Mutations in a minibinder against a carrier domain

A serine at the start of a helix is the landmark of the site on this target, a carrier domain-containing protein. Around it lies a largely helical surface on which aliphatic side chains are bordered by acidic ones. All structures and binding outcomes described here come from computation, and none has been measured.

Target sequence: MSADPHADRILAEVAGMLAEIVGEELLIAAEITPDSGFDDDLALESIEFVALAGRLQERYGDRVDFIAFLADLEIEEIMAMTVGRLVEHIAACTRAEAVGGAGR

Starting binder, 90 residues: MSAEEKRRFLRAILAEFLQPILDVGIYMEKNDVKDEEIREIGKKILEEKGQEAIEILEDELDDDEDDDDVDEEAEEYIEFLKYFIKRLFR

Folding the sequences together gives this model.
């Protein structure tokens, strides 16, 4: 159980995006957790990851630079990406600009 | 080219490939992420962009200017791109 409700909310949003992209049957069988690997556990095809990236860009792209995030990672980290690692980054970026307040 | 300059170059090539990923993703978002024709268009675009990136990186490896560590990093990027392209098509 996560002690960070902000990250929990982001996780739920990402899981919802995945449900729309791959279908409910996969999510029921796989059960999305922070430890779920996009490749190893969820077996996403590359095009499904691309679809997720598009949704993430539309939802969080004003606060998160996803290209910079991925380009600064080692290749092994990109290939072994977990849902939790992505959520943690989004949470950090969206929490950081909220440091001065939720509205600005 | 120094090792630092070459690493920056490799990151730039990766970033140039990541941008089409976002562009295709946004295209799919604006249409229908489950539509098979939309997915096929995206797959073709990304296969072409990935192969272009691979060719650039392979040309760098054929340049005998040097460096064992940078060559290994470029090979990792090539391996990733080939892996990504392979998984566009189950």
């Amino acid at each position: 159980m996560s002690a960070d409700p902000h990250a929990d909310r982001i996780l739920a949003e990402v899981a919802g995006m995945l449900a729309e992209i791959v279908g409910e049957e996969l999510l029921i069988a796989a059960e999305i957790t922070p430890d779920s690997g996009f490749d190893d556990d969820l077996a996403l095809e590359s095009i499904e990851f691309v679809a997720l990236a598009g949704r993430l860009q539309e939802r969080y792209g004003d606060r998160v630079d996803f290209i910079a995030f991925l380009a600064d990672l080692e290749i092994e980290e990109i290939m072994a990406m977990t849902v939790g690692r992505l959520v943690e980054h989004i949470a950090a970026c969206t929490r950081a600009e909220a440091v001065g307040g939720a509205g600005r | 080219m120094s090792a630092e300059e070459k690493r920056r170059f490799l990151r730039a090539i990766l970033a140039e490939f990541l941008q089409p990923i976002l562009d295709v993703g946004i295209y799919m978002e604006k249409n229908d992420v489950k539509d098979e024709e939309i997915r096929e268009i995206g797959k073709k675009i990304l296969e072409e962009k990935g192969q272009e990136a691979i060719e650039i990186l392979e040309d760098e490896l054929d340049d005998d200017e040097d460096d064992d560590d940078v060559d290994e990093e470029a090979e990792e990027y090539i391996e990733f791109l080939k892996y990504f392209i392979k998984r566009l098509f189950r």

The binder's first helix lies across target Val50, Ala53, Gln57 and Ile67. Its second helix reaches target Ile47, and its third runs from target Ile75 and Met79 to target Asp39 and Ser46. Each design is made from the running best, initially the starting binder, and compared with it. Mutations are carried forward only when a design becomes the running best. Residues belong to the binder unless marked as the target's.

Design 1. F84Y adds a hydroxyl to Phe84 in the third helix, which packs against target Ser46 and Val50 and makes a backbone hydrogen bond to that serine. The design is a far poorer predicted binder. Tyr84 keeps the same contacts, so they do not explain the loss. One possibility is that the hydroxyl sits in nonpolar surroundings without a partner.

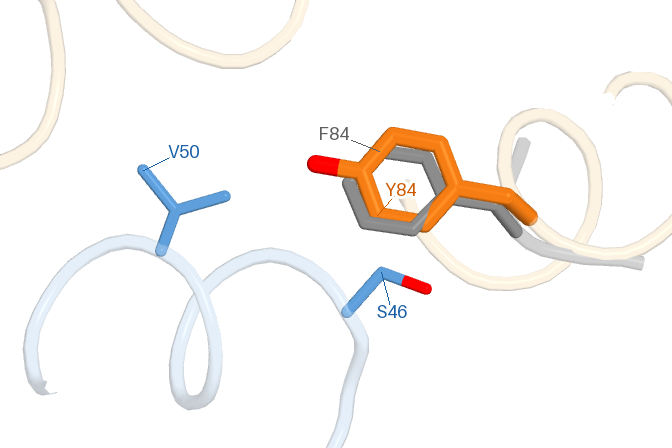
F84Y beside target Ser46 and Val50, with the old side chain gray, the new one orange and target residues blue. Dashes in these pictures mark polar contacts in a single prediction; the text goes by what most predictions agree on, which may be fewer bonds.

Design 2. Y83W replaces the neighboring Tyr83, which hydrogen-bonds to target Asp39 and rests on target Met79. Predicted binding is stronger, and this design becomes the running best. Trp83 gives up the hydrogen bond but packs against both residues, and Arg87 now also packs on target Asp39. The broader indole ring probably covers this patch more fully.

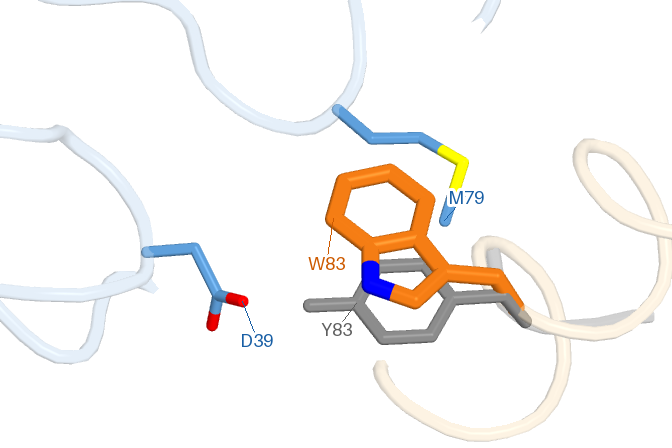
Y83W with target Asp39 and Met79.

Design 3. K34H changes Lys34, in the loop after the first helix, which only grazes target Glu20 and Ile21 in the running best. Predicted binding is essentially unchanged. His34 hydrogen-bonds to the backbone of target Glu20 and packs on target Ile21, but Val33 and Arg39 lose their own contacts with that isoleucine. Together with small shifts elsewhere, these gains and losses may cancel.

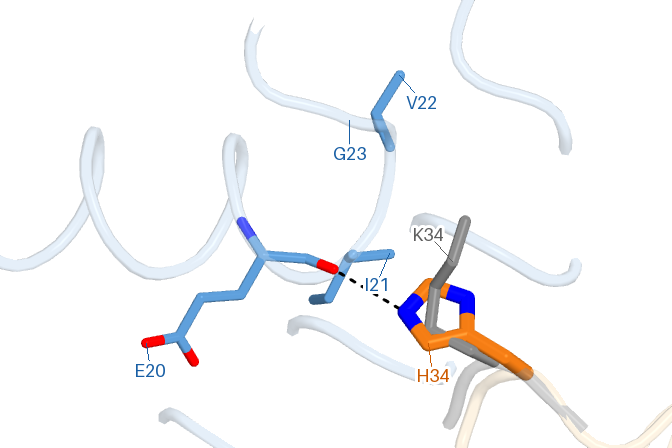
K34H next to target Glu20, Ile21, Val22 and Gly23.

Design 4. F80S puts a small polar residue in place of Phe80, whose ring extends from the third helix onto target Ile75 and Ile78. The mutation is predicted to be severely harmful. The binder can no longer be placed on the target with confidence, so no new contacts can be assigned. Serine probably leaves uncovered a hydrophobic patch that the ring filled.

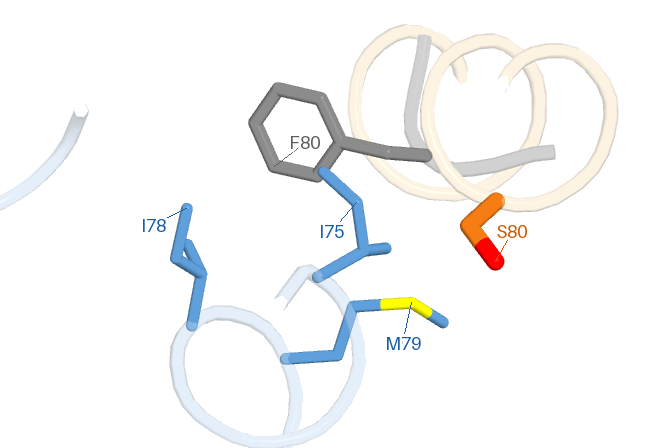
F80S overlaid on the pose of the running best, with target Ile75, Ile78 and Met79.

Design 5. W83F shrinks the aromatic ring of Trp83, which packs on target Asp39 and Met79. The result is a poorer predicted binder. Phe83 still touches the methionine but loses the aspartate. Tyrosine reaches that aspartate through a hydrogen bond and tryptophan through packing, which suggests that this position benefits from a side chain that spans both target residues.

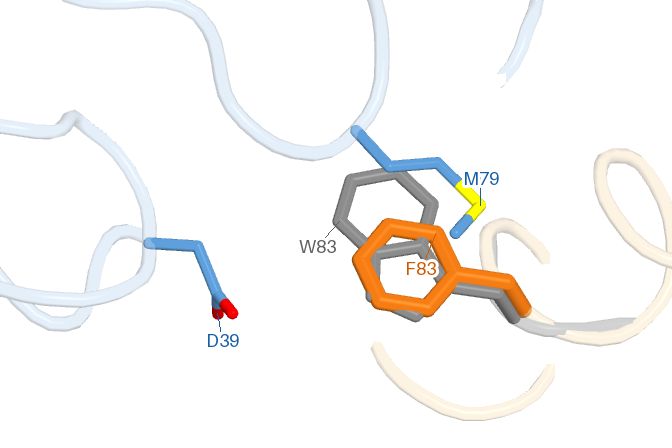
W83F with target Asp39 and Met79.

Design 6. E29D shortens Glu29 in the first helix, which forms a salt bridge with target Arg55 and packs against both it and target Glu58. The change is predicted to be harmless, though it brings no gain. Asp29 keeps the salt bridge while lying near the like charge of target Glu58, and Val33 picks up a contact with target Arg55. Either acid appears long enough to pair with the arginine.

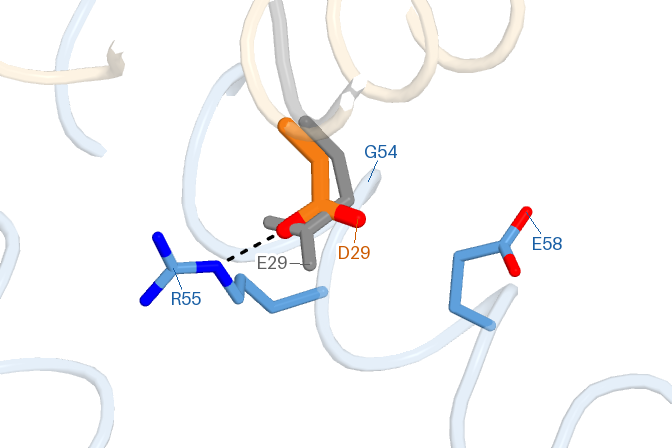
E29D facing target Gly54, Arg55 and Glu58.

Design 7. F84Y is now made with Trp83 beside it, again replacing the phenylalanine that sits on target Ser46 and Val50. Predicted binding is weaker, although the drop is smaller than in design 1. Tyr84 retains the packing and the backbone hydrogen bond, and the only contact lost is the distant one between Glu29 and target Glu58. A loss in both backgrounds suggests that the hydroxyl itself suits this spot poorly.

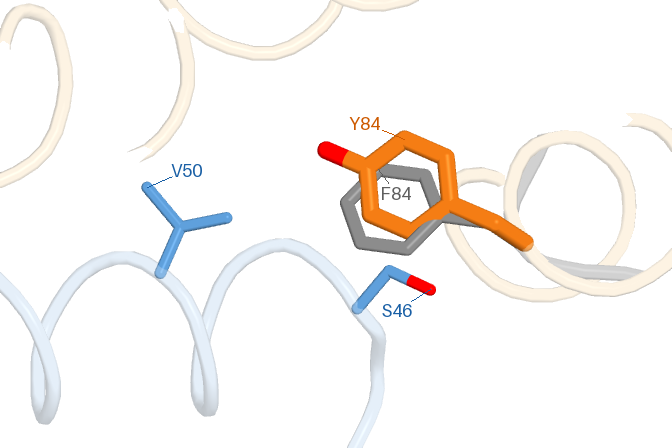
F84Y in the Trp83 background, with target Ser46 and Val50.

Design 8. E76R reverses the charge of the binder's Glu76, a third-helix residue close to the like charges of target Glu74 and target Glu76. The design is neither a better nor a poorer predicted binder. Arg76 forms salt bridges with both glutamates, turning apparent repulsion into attraction. Such pairs may be worth little at the edge of an interface, where water competes for the charges.

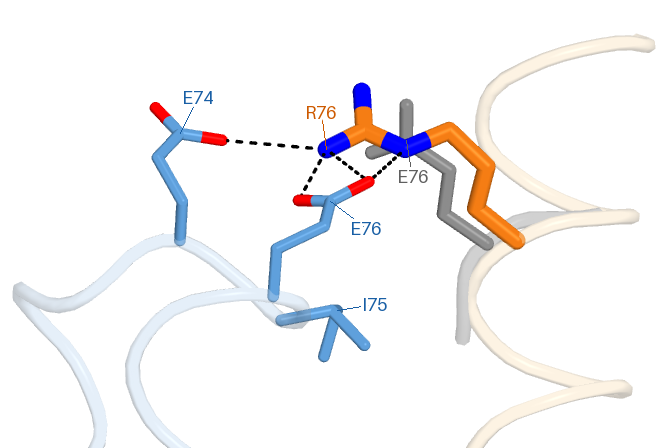
E76R near target Glu74, Ile75 and Glu76.

Design 9. E76D keeps the negative charge of the same binder residue, near target Glu74 and target Glu76, on a shorter side chain. Predicted binding stays about level. Asp76 is clear of both glutamates and just brushes target Ile75, while Val33 loses its contact with target Ile21. Since neither withdrawing nor reversing the charge matters much, the original repulsion is probably mild.

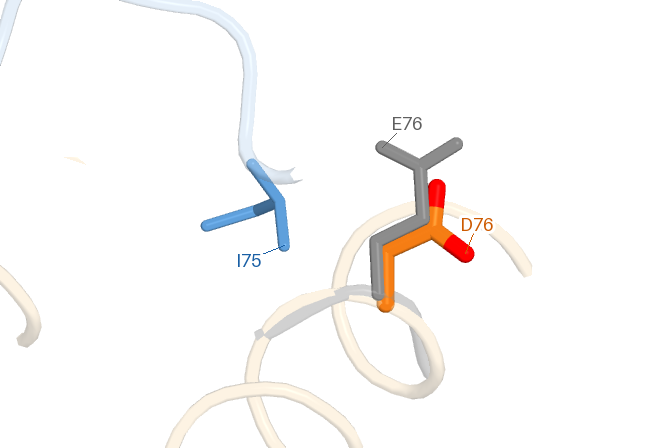
E76D beside target Ile75.

Design 10. M28W+V33F+F84N changes Met28, which packs on target Ile47 and Ala51; Val33, which packs on target Ile21 and Ala51; and Phe84, which covers target Ser46 and Val50. Together the mutations are predicted to be very harmful. No reliable binding arrangement emerges. The new aromatic rings may crowd the space around target Ala51, and asparagine removes a nonpolar surface from target Val50, but these effects cannot be separated.

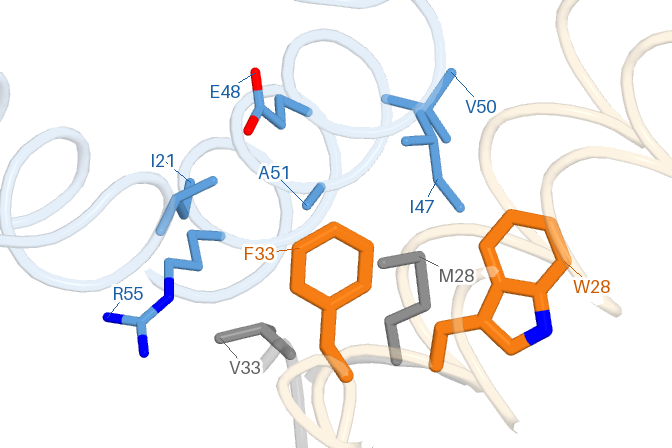
V33F and M28W among target Ile21, Ile47, Glu48, Val50, Ala51 and Arg55.

Design 11. I26V+K43R+D67Y alters Ile26 in the first helix, which touches target Gln57; Lys43 in the second, which packs on target Ile47; and Asp67, a loop residue with no consistent target contact. This is a better predicted binder, and it becomes the running best with all three mutations. Val26 and Arg43 keep the earlier packing, and Arg43 adds a salt bridge to target Glu45. Tyr67 forms no lasting contact, and Val33 loses target Ile21. The salt bridge is a plausible contributor, but no design tests it alone.

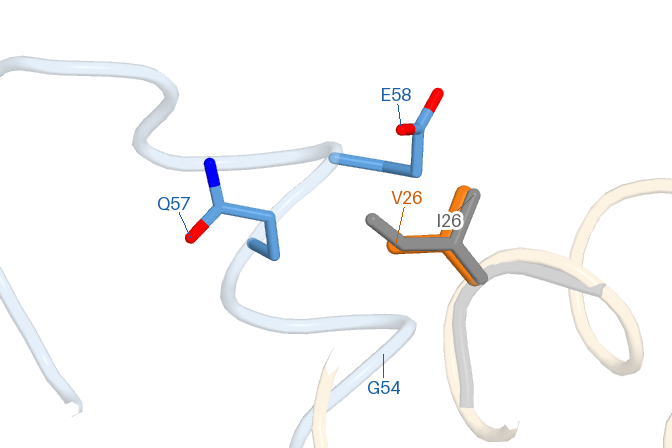
I26V with target Gly54, Gln57 and Glu58.

Design 12. G25Q+L46Y+R87T replaces Gly25, which lies just within reach of target Val50 and Gly54; Leu46, which packs on target Val50; and Arg87. That arginine packs and forms a salt bridge with target Asp39, hydrogen-bonds to the backbone of target Leu44, and shares a backbone-to-backbone hydrogen bond with target Ser46. Predicted binding is much weaker. The model finds no convincing placement for the binder. Added bulk around target Val50 could be responsible, as could the threonine, and the combination does not distinguish them.

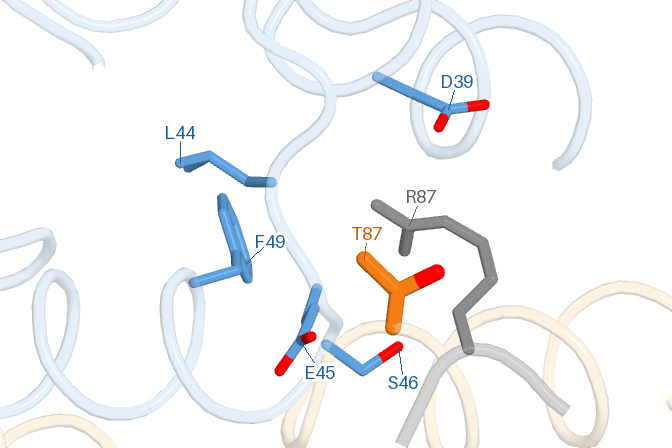
R87T overlaid on the pose of the running best, with target Asp39, Leu44, Glu45, Ser46 and Phe49.

Design 13. I21M exchanges the binder's Ile21, a first-helix residue packed on target Val50, for a more flexible, unbranched side chain. The substitution is predicted to be neutral. Met21 keeps the valine contact, while Arg39 loses its packing on target Ile47. The position seems to accept either of these similarly sized nonpolar residues.

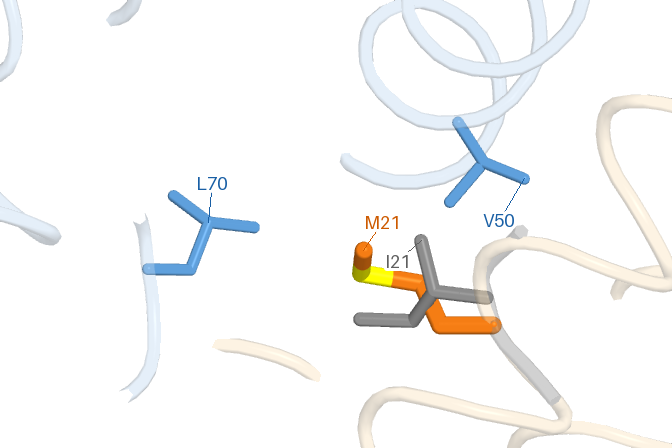
I21M with target Val50 and Leu70.

Design 14. R87G removes the side chain of Arg87, which engages target Asp39 and the backbone of target Leu44 while its main chain bonds to target Ser46. Predicted binding hardly changes. Gly87 retains only the backbone hydrogen bond to the serine, so the arginine's side-chain contacts appear dispensable. Their loss alone is therefore unlikely to explain design 12, although threonine could carry a cost of its own.

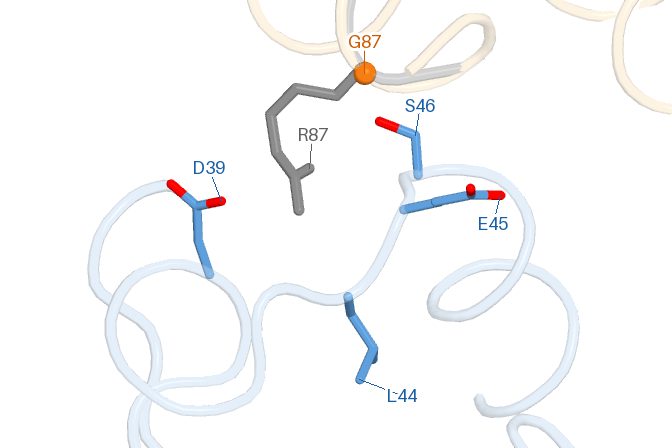
R87G near target Asp39, Leu44, Glu45 and Ser46.

Design 15. P20V replaces Pro20, which sits within the first helix and has no persistent contact with the target. The mutation is predicted to be helpful and is carried into the running best. Val20 has no steady target contact either, but neighboring Gln19 now packs on target Ile67, and Arg39 loses its salt bridge to target Glu48. The effect is probably indirect. Proline lacks the amide hydrogen needed for regular helical bonding, so replacing it may let this helix settle better against the target.

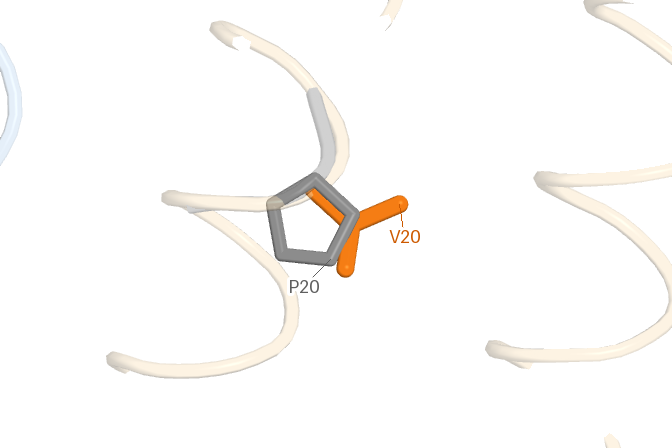
P20V, with no target residue near enough to be drawn.

Design 16. R87K substitutes another cation for Arg87, which now has a further hydrogen bond to target Ser46 alongside its contacts with target Asp39 and Leu44. The design is an equivalent predicted binder. Lys87 keeps the packing and salt bridge with the aspartate and the backbone bond to the serine, but loses the other hydrogen bonds. As with glycine, those side-chain bonds seem to add little.

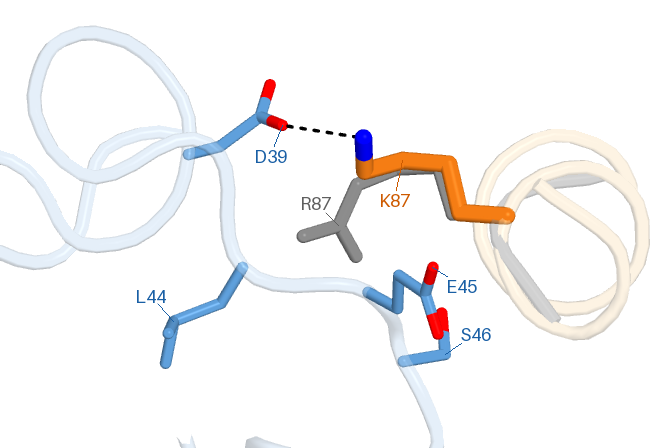
R87K near target Asp39, Leu44, Glu45 and Ser46.

Design 17. F80A trims Phe80, still packed on target Ile75 and Ile78, to a methyl group. Predicted binding is far weaker. As with serine, the position of the binder becomes uncertain. Alanine is nonpolar and favors helices, so the likely problem shared by both substitutions is the missing bulk of the ring.

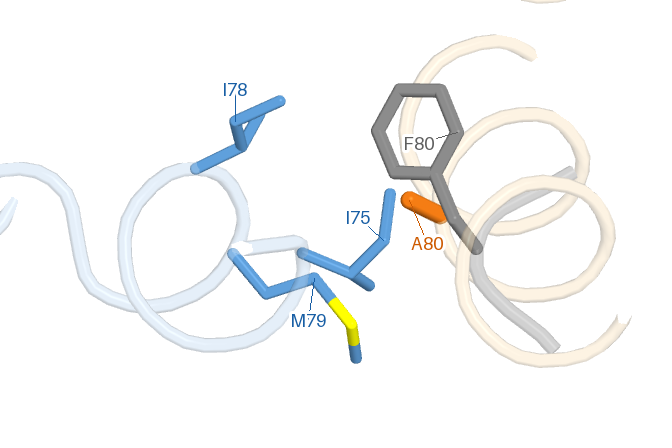
F80A overlaid on the pose of the running best, with target Ile75, Ile78 and Met79.

Design 18. L14H+M28R+L88F changes Leu14 in the first helix, which lightly touches target Ile75; Met28, on target Ile47 and Ala51; and Leu88 at the end of the third helix, on target Ser46 and Ile47. The combination is a much poorer predicted binder. His14 packs on target Ala71 and Phe88 keeps the leucine's partners, but Arg28 holds only target Ile47. Val33 also loses target Ala51, Arg39 its hydrogen bond to the backbone of target Ile21, and Arg43 its packing on target Ile47. A charge introduced into this nonpolar cluster may disturb it, although no single mutation can be blamed.

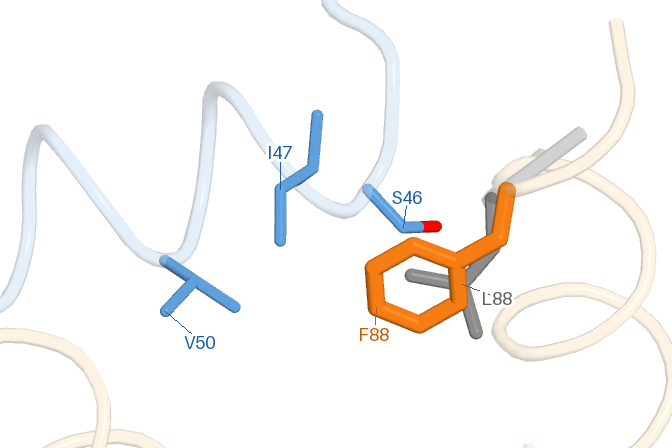
L88F with target Ser46, Ile47 and Val50.

The overall best is design 15, which carries P20V+I26V+K43R+D67Y+Y83W. It is a far better predicted binder than the start, and its interface is modelled with confidence.

Final sequence: MSAEEKRRFLRAILAEFLQVILDVGVYMEKNDVKDEEIREIGRKILEEKGQEAIEILEDELDDDEDYDDVDEEAEEYIEFLKWFIKRLFR

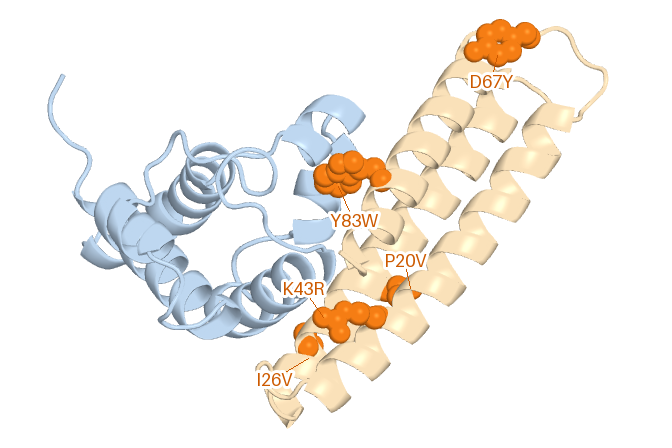
The final complex, with the target pale blue, the binder pale orange and the side chains that differ from the start as orange spheres.

Against this target, the predictions favor aromatic packing from the binder's third helix. Position 80 needs a large hydrophobic side chain such as phenylalanine over target Ile75 and Ile78. Tryptophan is the best of the residues tried at 83, spanning target Asp39 and Met79. At 84, against target Ser46 and Val50, phenylalanine is preferred to tyrosine.

The favored design also keeps Leu18 and Leu22 on the surface from target Ala53 to Ala71, and Ile21, Val24, Met28, Val33, Leu46 and Leu88 around target Ile47, Val50 and Ala51. Of these, only position 21 is tested alone, and it accepts methionine. Valine is favored over proline at 20, probably for the sake of the helix. Arg43 pairs with target Glu45, but its benefit cannot be separated from those of Val26 and Tyr67. The polar positions 29, 34, 76 and 87 tolerate each single substitution tried, so extra salt bridges and hydrogen bonds there are not enough to improve predicted binding.

The predictions argue against small residues at 80, a hydroxyl on the ring at 84, and phenylalanine in place of tryptophan at 83. Less certainly, since the evidence comes from combined mutations, they also disfavor added bulk or charge in the cluster around target Ile47, Val50 and Ala51.